# Editing a minibinder against a bacterial DUF2284 protein

Our target is a bacterial protein containing a DUF2284 domain, and here is the sequence we work with: MRNFLDLLELARHLGAVDATLIEVKDIVVRDELAGMCLEPRCDGYGRSLSCPPQVAGPQGFREMMPEYNKALVFKLEVPKEVAFSFERNEVLALIHEIGAEVETAARKMGAIQARAFAGGSCKELFCADYPECRVLDEGKPCRNPHLARPSMSGHGIDVGKLMETAGWPQNSVIAKDGATATFTGLVLLE

We start from this 63-residue minibinder: DDRDRDEDDIEALELLDDEELERMRSKRFRRLFKIWMRHGADPEAIARFLAFMMENRRRFRQR

A model of the two together, with the target as the first chain:
């Protein structure tokens, strides 16, 4: 059995304030959460590989869940006002980056099916300076294949329940008065 | 550039050892640090953020 504890340390080294392992069977998927991206459509809809309709969706995620037993969940904490500012995109980009590095490290350890999930539109986060997505609109290779990851919300993943399963209270690890916001990433391991 | 940093950023960096300074030179960690400094979190929250990031150095040493 592979020792995933090194991946928890990697996630923390990369910037996560906490990381833990969970059972994949405990991940809650709700169709209506993916539907919120459709109605009203979020800015990422149809524009990126990380958002609907390009992702596998809730059903696709449920179909992949039986292939896994363990997942790594990690979080960043930032000042609460960041969630209501344009700088939330910096945090979402960090979630993509950390998740992709953990996924890559897991695959190098032999978890060849490891898959990271993040949040936000990869088009907005990594390709804002380009008019369109190279893959969707030109049929060419992604500009950021080592960074961009599919969104959890586009798969209907209930992030609130994910955090409960991870044993993370609503309160901040860094600040005890609710002065922070939490951003979460997920890596299916094996 | 370095001249665009505020004095709080500079003072916090002076408290770090070489390994921690190398982590701060990581573009990813520096982006997180700037977010914390820019958004006016109280000094205790910033100190706890830095203390948490320092704990990673201790873990590397223990292996």
């Amino acid at each position: 059995m592979r020792n995933f504890l090194d991946l928890l340390e990697l996630a923390r080294h990369l910037g996560a304030v906490d990381a833990t392992l969970i059972e994949v069977k405990d991940i809650v998927v709700r169709d209506e959460l993916a539907g919120m991206c459709l109605e009203p459509r979020c800015d990422g809809y149809g524009r990126s590989l990380s958002c609907p309709p390009q992702v596998a969706g809730p059903q696709g995620f449920r179909e992949m869940m039986p292939e896994y037993n363990k997942a790594l969940v990690f979080k960043l904490e930032v000042p609460k006002e960041v969630a209501f500012s344009f700088e939330r995109n910096e945090v979402l980009a960090l979630i993509h980056e950390i998740g992709a590095e953990v996924e890559t490290a897991a695959r190098k350890m032999g978890a060849i099916q490891a898959r990271a999930f993040a949040g936000g539109s990869c088009k907005e986060l990594f390709c804002a300076d380009y008019p369109e997505c190279r893959v969707l609109d030109e049929g060419k290779p992604c500009r950021n294949p080592h960074l961009a990851r599919p969104s959890m919300s586009g798969h209907g993943i209930d992030v609130g329940k994910l955090m409960e399963t991870a044993g993370w209270p609503q309160n901040s690890v860094i600040a005890k008065d609710g002065a922070t916001a939490t951003f979460t990433g997920l890596v299916l391991l094996e | 550039d370095d001249r665009d940093r505020d004095e709080d950023d500079i003072e916090a960096l002076e408290l770090l050892d070489d390994e921690e300074l190398e982590r701060m030179r990581s573009k990813r960690f520096r982006r997180l640090f700037k977010i914390w400094m820019r958004h006016g979190a109280d000094p205790e929250a910033i100190a706890r953020f830095l203390a948490f990031m320092m704990e990673n150095r201790r873990r590397f040493r223990q292996r």

The site on the target combines hydrophobic residues, including Leu14, Val78, Leu94 and Ile174, with an acidic stretch formed by Glu87, Glu90, Glu97 and Glu101. The binder meets it mainly through its second and third helices.

Every structure and binding change you meet here is computed, and none is measured in the lab. Each mutant is built on the best design so far, which we call the parent, and compared with it.

## Threonine in place of Trp36

Think of threonine in place of Trp36 as a predicted downgrade to binding. From the binder's second helix, tryptophan lies against the target's Glu77, Val78, Pro79, Ile174 and Thr180, and hydrogen-bonds to the Glu77 backbone. The mutant cannot be placed reliably on the target, but threonine is probably too small to cover that surface. We keep tryptophan.

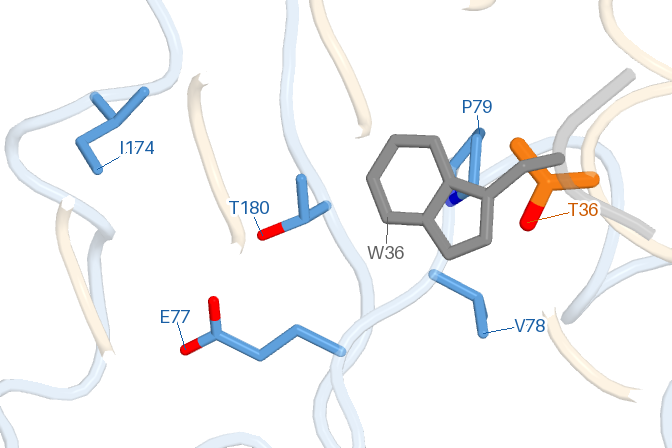
Threonine (orange) replaces Trp36 (gray) beside target Glu77, Val78, Pro79, Ile174 and Thr180 (blue). Dashes in these pictures mark polar contacts in a single prediction; the text follows the consensus of the predictions, so the two can differ.

## Tryptophan in place of Phe60

Here's what tryptophan in place of Phe60 does to this binder: it raises predicted affinity. Near the end of the third helix, phenylalanine touches the target's His13, while tryptophan also reaches Glu9 and Leu10. The larger ring plausibly buries more of that target helix, outweighing a contact lost between binder Leu32 and target Leu76. This mutant becomes the parent.

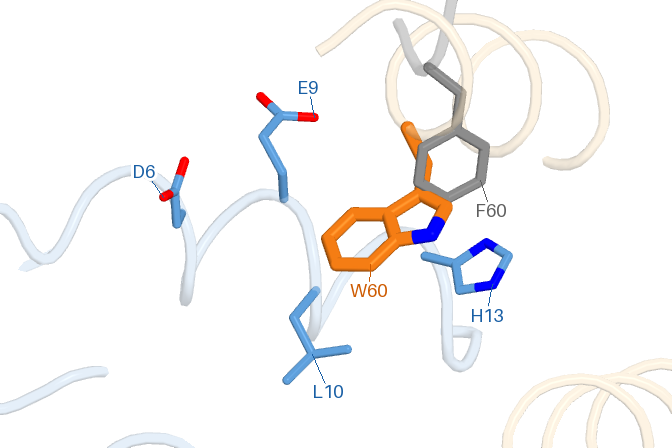
Tryptophan replaces Phe60 near target Asp6, Glu9, Leu10 and His13.

## Tyrosine in place of Asn56

With tyrosine in place of Asn56, the modelled complex is less stable. This third-helix asparagine rests against the target's Arg12 and hydrogen-bonds to its Ala16 backbone. Tyrosine bonds to the target's Glu9 backbone instead, lying along Glu9, Arg12 and His13.

Meanwhile, binder Ile35 loses target Val82, and binder Met53 loses target Gly15, so fitting the ring this way may disturb packing elsewhere. The parent stays.

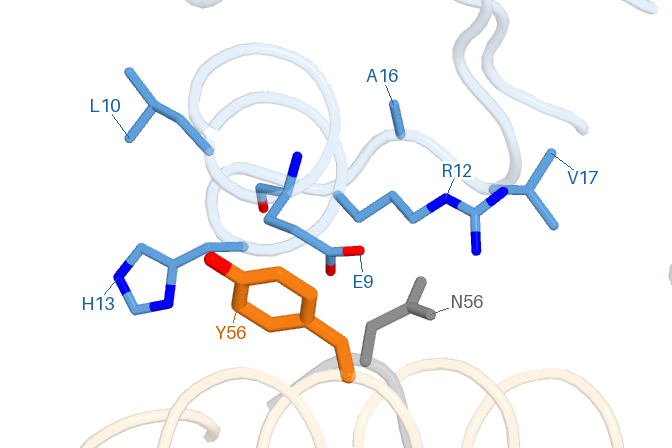
Tyrosine replaces Asn56 among target Glu9, Arg12, His13, Ala16 and Val17.

## Serine in place of Glu14

Put serine in place of Glu14, and the binder is predicted to bind much as before. This loop glutamate touches the target's Lys108, while serine finds no lasting partner. The contact apparently contributes little, despite the opposite charges, and we leave the edit behind.

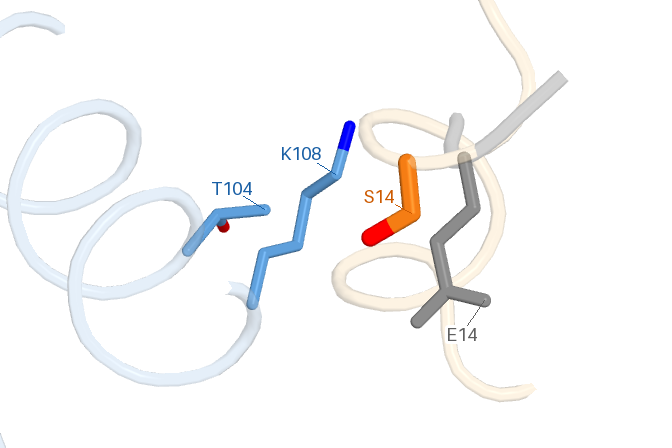
Serine replaces Glu14 near target Thr104 and Lys108.

## Valine in place of Arg25, glutamate in place of Arg31

The verdict on valine in place of Arg25 with glutamate in place of Arg31 is reduced predicted binding. Both arginines sit in the second helix. Arg25 touches target Leu14 and forms a salt bridge with Glu101, while Arg31 touches target Leu94 and pairs with Glu90 and Glu97.

The mutant has no dependable bound arrangement to inspect. Making the binder more negative beside an acidic surface is a likely problem, though we cannot divide the blame between the edits. Neither is kept.

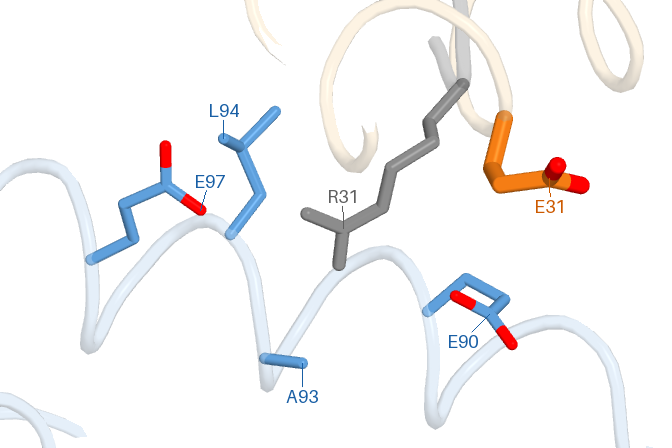
Glutamate replaces Arg31 opposite target Glu90, Ala93, Leu94 and Glu97.

## Aspartate in place of Glu22

Against this target, the mutant with aspartate in place of Glu22 is computed to be about as good a binder as the parent. The second-helix glutamate hydrogen-bonds to target His13. The shorter aspartate keeps the charge but loses that bond, which therefore seems dispensable. Glutamate stays.

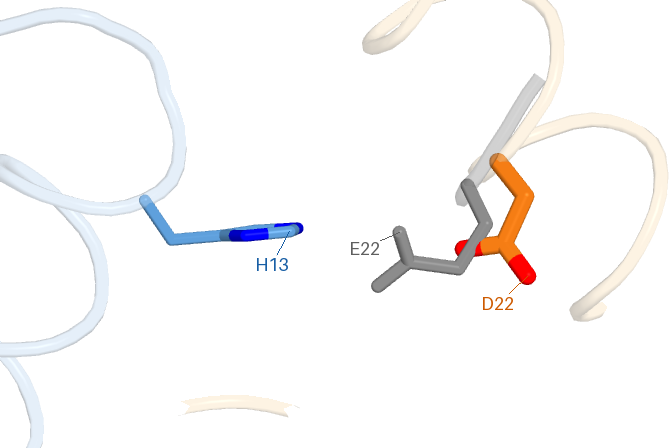
Aspartate replaces Glu22 near target His13.

## Asparagine in place of Arg31

Think of asparagine in place of Arg31 as a step down in predicted binding. The salt bridges to target Glu90 and Glu97 disappear, along with the Leu94 contact, and binder Ile35 loses target Val82 and Glu90. With the position changed alone, we can infer that arginine's reach and positive charge suit this acidic patch. We keep arginine.

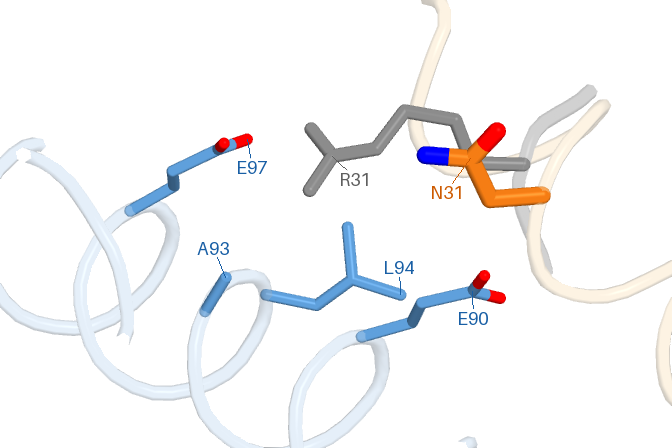
Asparagine replaces Arg31 opposite target Glu90, Ala93, Leu94 and Glu97.

## Tyrosine in place of Asn56, aspartate in place of Arg57

Here's what tyrosine in place of Asn56 and aspartate in place of Arg57 do together: they raise predicted affinity. Tyrosine keeps the contact with target Arg12, adds Val17, and hydrogen-bonds to the backbone of Val17 instead of Ala16. Where Arg57 only grazes target His13, aspartate hydrogen-bonds to it. Binder Arg23 also gains a bond to that histidine's backbone.

Remember that tyrosine alone sets this same parent back. Aspartate makes the difference, perhaps by letting the ring settle differently, or by removing positive charge near target Arg12. Both edits go forward.

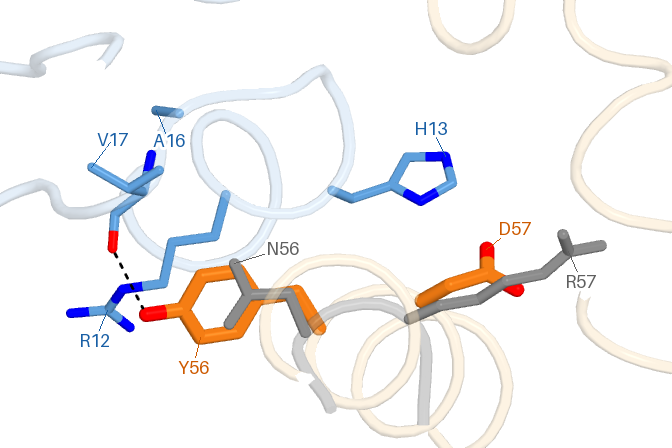
Tyrosine and aspartate replace Asn56 and Arg57 beside target Arg12, His13, Ala16 and Val17.

## Alanine in place of Glu22, tyrosine in place of Trp36

With alanine in place of Glu22 and tyrosine in place of Trp36, the modelled complex is far less stable. Position 22 has no persistent target contact in either this parent or the mutant. Tyrosine preserves the bond to the target's Glu77 backbone and still touches Val78, Pro79 and Ile174, but stops packing against Glu77 and Thr180.

Binder Arg28 gains a bond to the target's Leu14 backbone, evidently without compensating. The smaller ring is the likelier culprit, although the pair cannot prove it. We drop both edits.

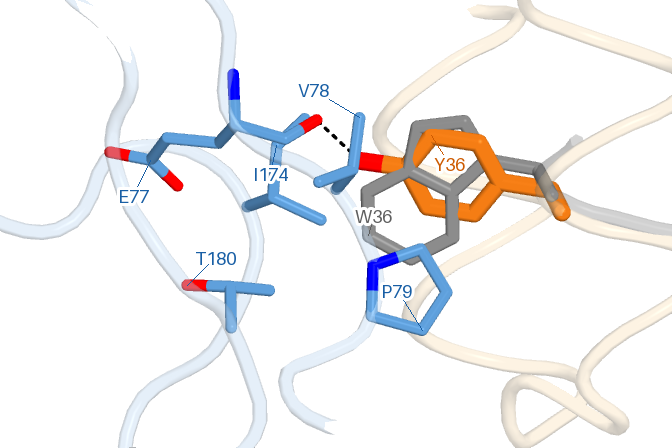
Tyrosine replaces Trp36 beside target Glu77, Val78, Pro79, Ile174 and Thr180.

## Threonine in place of Ser26

Put threonine in place of Ser26, and the binder is expected to bind less readily. Neither residue holds a contact with the target, though binder Arg23 loses its bond to the target's His13 backbone. Threonine's branching might strain the second helix, but the contacts offer no clear explanation. Serine stays.

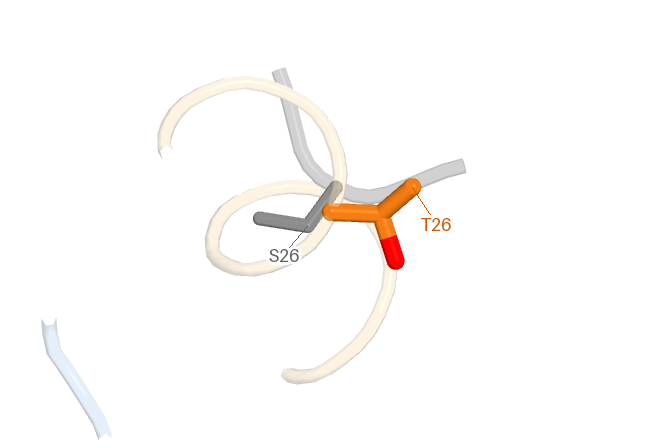
Threonine replaces Ser26, with no target residue close enough to be drawn.

## Glutamine in place of Arg31, tyrosine in place of Arg38

The verdict on glutamine in place of Arg31 with tyrosine in place of Arg38 is sharply reduced predicted binding. Glutamine gives up the salt bridges to target Glu90 and Glu97 and merely brushes Leu94. Tyrosine skims target Glu87, where arginine forms a salt bridge.

Binder Arg23, Leu32 and Ile35 also lose contacts. Neutral side chains seem a poor match for this acidic stretch, though each edit's share is unknown. We keep both arginines.

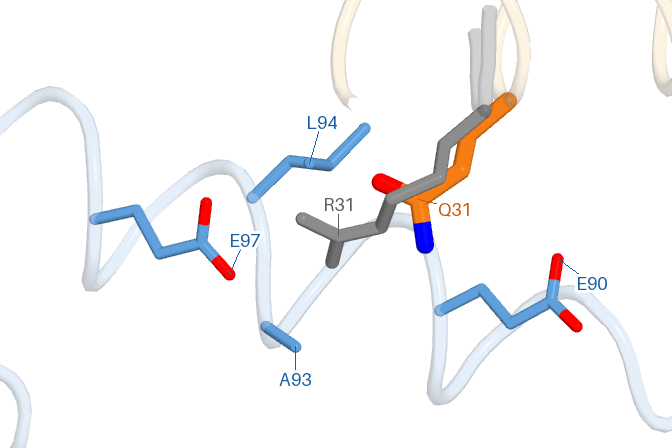
Glutamine replaces Arg31 opposite target Glu90, Ala93, Leu94 and Glu97.

## Tyrosine in place of Phe49

The mutant with tyrosine in place of Phe49 is predicted to be a far worse binder than the parent. This third-helix ring keeps target Ile174 and even adds Val17. Binder Leu32 regains target Leu76, while binder Arg23 loses its backbone bond to target His13.

Those changes hardly explain so large a drop. Possibly the added hydroxyl is crowded, or buried without a hydrogen-bond partner. Phenylalanine stays.

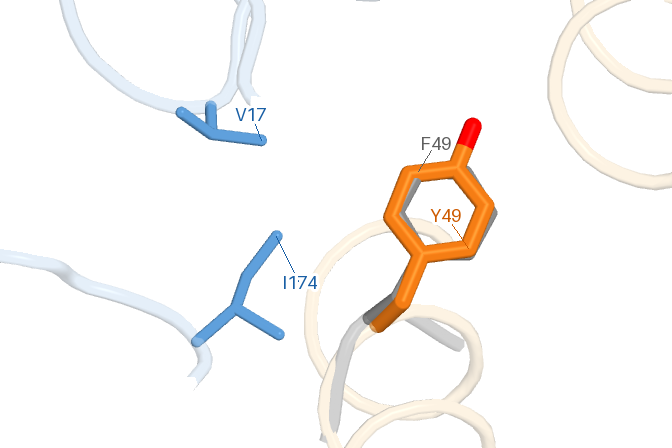
Tyrosine replaces Phe49 beside target Val17 and Ile174.

## Isoleucine in place of Ala45

Think of isoleucine in place of Ala45 as a downgrade to computed binding. Either side chain touches target Ala175 from the third helix, so the added bulk finds no new partner. Elsewhere, binder Arg28 loses target Leu14 and Ile98, and binder Arg23 loses target His13. The larger residue may nudge the binder out of position, and we keep alanine.

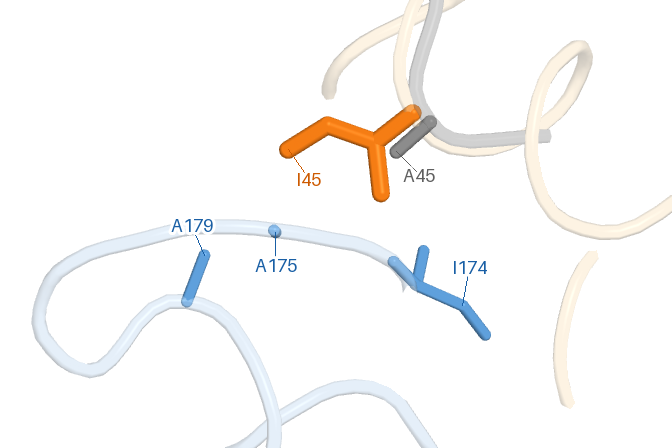
Isoleucine replaces Ala45 near target Ile174, Ala175 and Ala179.

## Glutamate in place of Tyr56

Here's what glutamate in place of Tyr56 does: it lowers predicted affinity. Glutamate forms a salt bridge with target Arg12 but gives up tyrosine's packing and backbone bond at target Val17. Binder Asp57 and Arg23 lose their bonds to target His13, and binder Arg63 leaves target Asp6. The new charge pair apparently cannot repay those losses, so tyrosine stays.

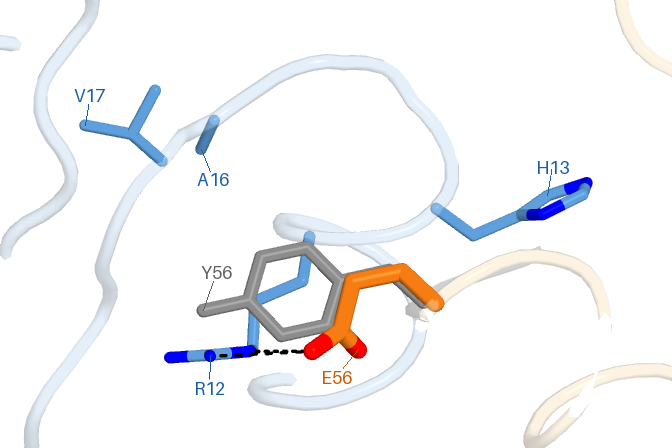
Glutamate replaces Tyr56 beside target Arg12, His13, Ala16 and Val17.

## Glutamate in place of Tyr56, asparagine in place of Asp57

With glutamate in place of Tyr56 and asparagine in place of Asp57, the complex is predicted to be much less stable. Glutamate again loses target Val17, and now touches Arg12 without a salt bridge. Asparagine hardly reaches target His13, aspartate's hydrogen-bond partner. The drop exceeds that for glutamate alone, suggesting that the negative charge at 57 matters. Neither edit is kept.

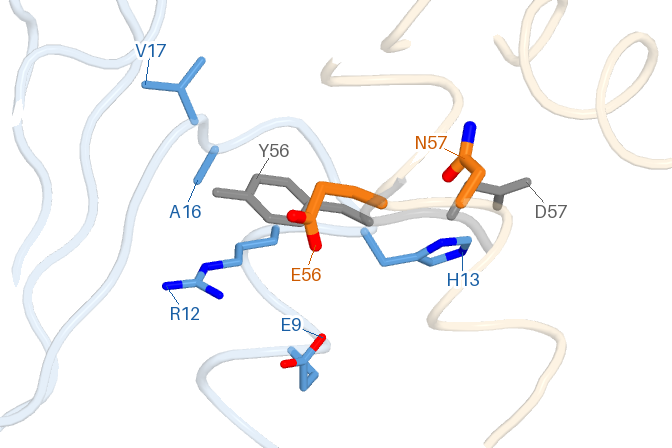
Glutamate and asparagine replace Tyr56 and Asp57 near target Glu9, Arg12, His13, Ala16 and Val17.

## Lysine in place of Arg48

Put lysine in place of Arg48, and the binder is expected to bind about as readily as before. Both lie against target Ile174 from the third helix, and the hydrogen bond shifts along the target's backbone from Ile174 to Val173. Either long, positive side chain seems to serve. The parent keeps arginine.

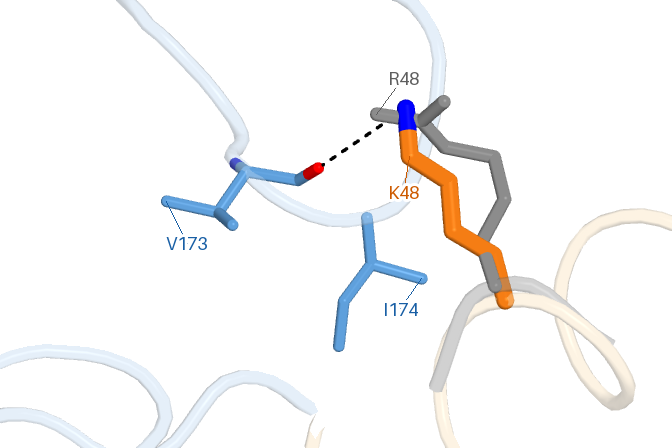
Lysine replaces Arg48 beside target Val173 and Ile174.

## Isoleucine in place of Arg28

The verdict on isoleucine in place of Arg28 is improved predicted binding. This second-helix position keeps target Leu14 and Leu94 while giving up Ile98 and the salt bridges to Glu97 and Glu101.

Around it, the interface rearranges. Binder Leu16, Leu21 and Glu22 pick up target Glu101, Leu10 and His13, respectively, while binder Arg23, Leu32 and Ile35 shed contacts. A compact hydrophobic residue may fit the target's leucines better and let neighbouring parts of the binder approach. We carry isoleucine forward.

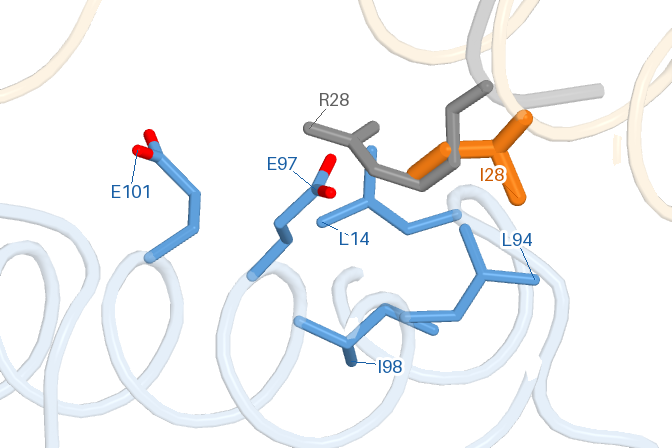
Isoleucine replaces Arg28 among target Leu14, Leu94, Glu97, Ile98 and Glu101.

## Alanine in place of His39, histidine in place of Phe49

The mutant with alanine in place of His39 and histidine in place of Phe49 is modelled as roughly as good a binder as the parent. In the second helix, alanine keeps target Pro79 and adds Glu81, but loses Val82 and the packing and hydrogen bond with Glu87. Binder Ile35 regains target Val82, and the new His49 still touches target Ile174. Each edit may be harmless, or their effects may cancel. The parent stays.

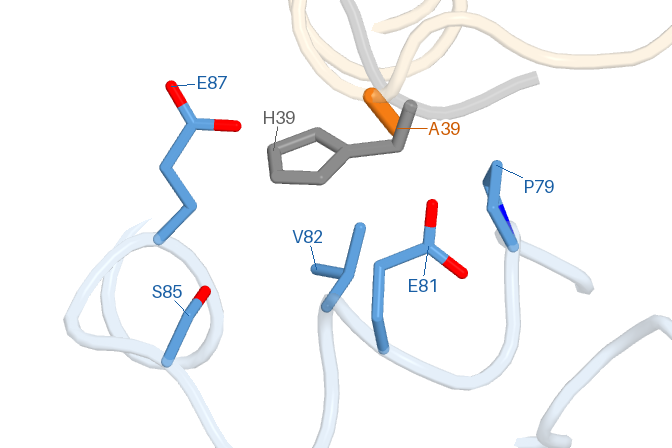
Alanine replaces His39 near target Pro79, Glu81, Val82, Ser85 and Glu87.

## What this target wants

The best design carries isoleucine in place of Arg28, tyrosine in place of Asn56, aspartate in place of Arg57 and tryptophan in place of Phe60. Its interface is modelled with confidence, and its predicted binding is far better than the starting design's.

Here is its sequence: DDRDRDEDDIEALELLDDEELERMRSKIFRRLFKIWMRHGADPEAIARFLAFMMEYDRRWRQR

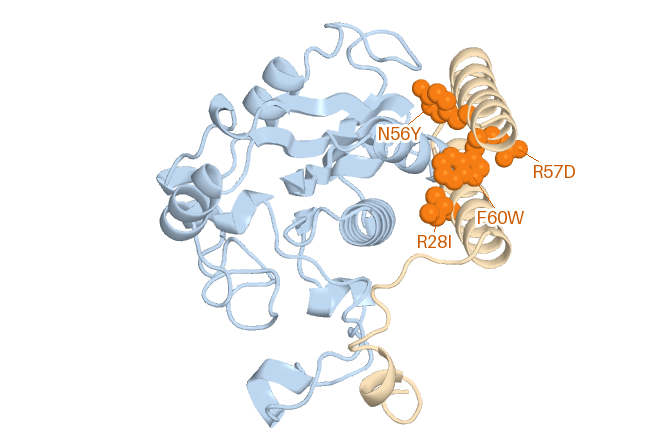
The final complex shows the target in pale blue and the binder in pale orange, with side chains that differ from the start as orange spheres.

On the binder's second helix, the predictions favor a broad tryptophan ring at 36, covering the target's surface from Glu77 to Pro79 and across to Ile174. They favor arginine at 31, and probably at 38, facing the target's glutamates. At 28, they prefer hydrophobic isoleucine against target Leu14 and Leu94, even at the price of salt bridges.

On the third helix, they favor tryptophan at 60 and tyrosine at 56 accompanied by aspartate at 57, together covering the target from Glu9 to Val17. Small alanine suits 45, either arginine or lysine suits 48, and phenylalanine suits 49, where histidine is tolerated at least alongside alanine at 39.

The predictions argue against shrinking the binder's Trp36, removing the positive charge at 31, adding a hydroxyl at 49, or introducing branched side chains at 26 and 45. At 56, they disfavor glutamate, and also tyrosine while arginine remains at 57, so choose those neighbours together.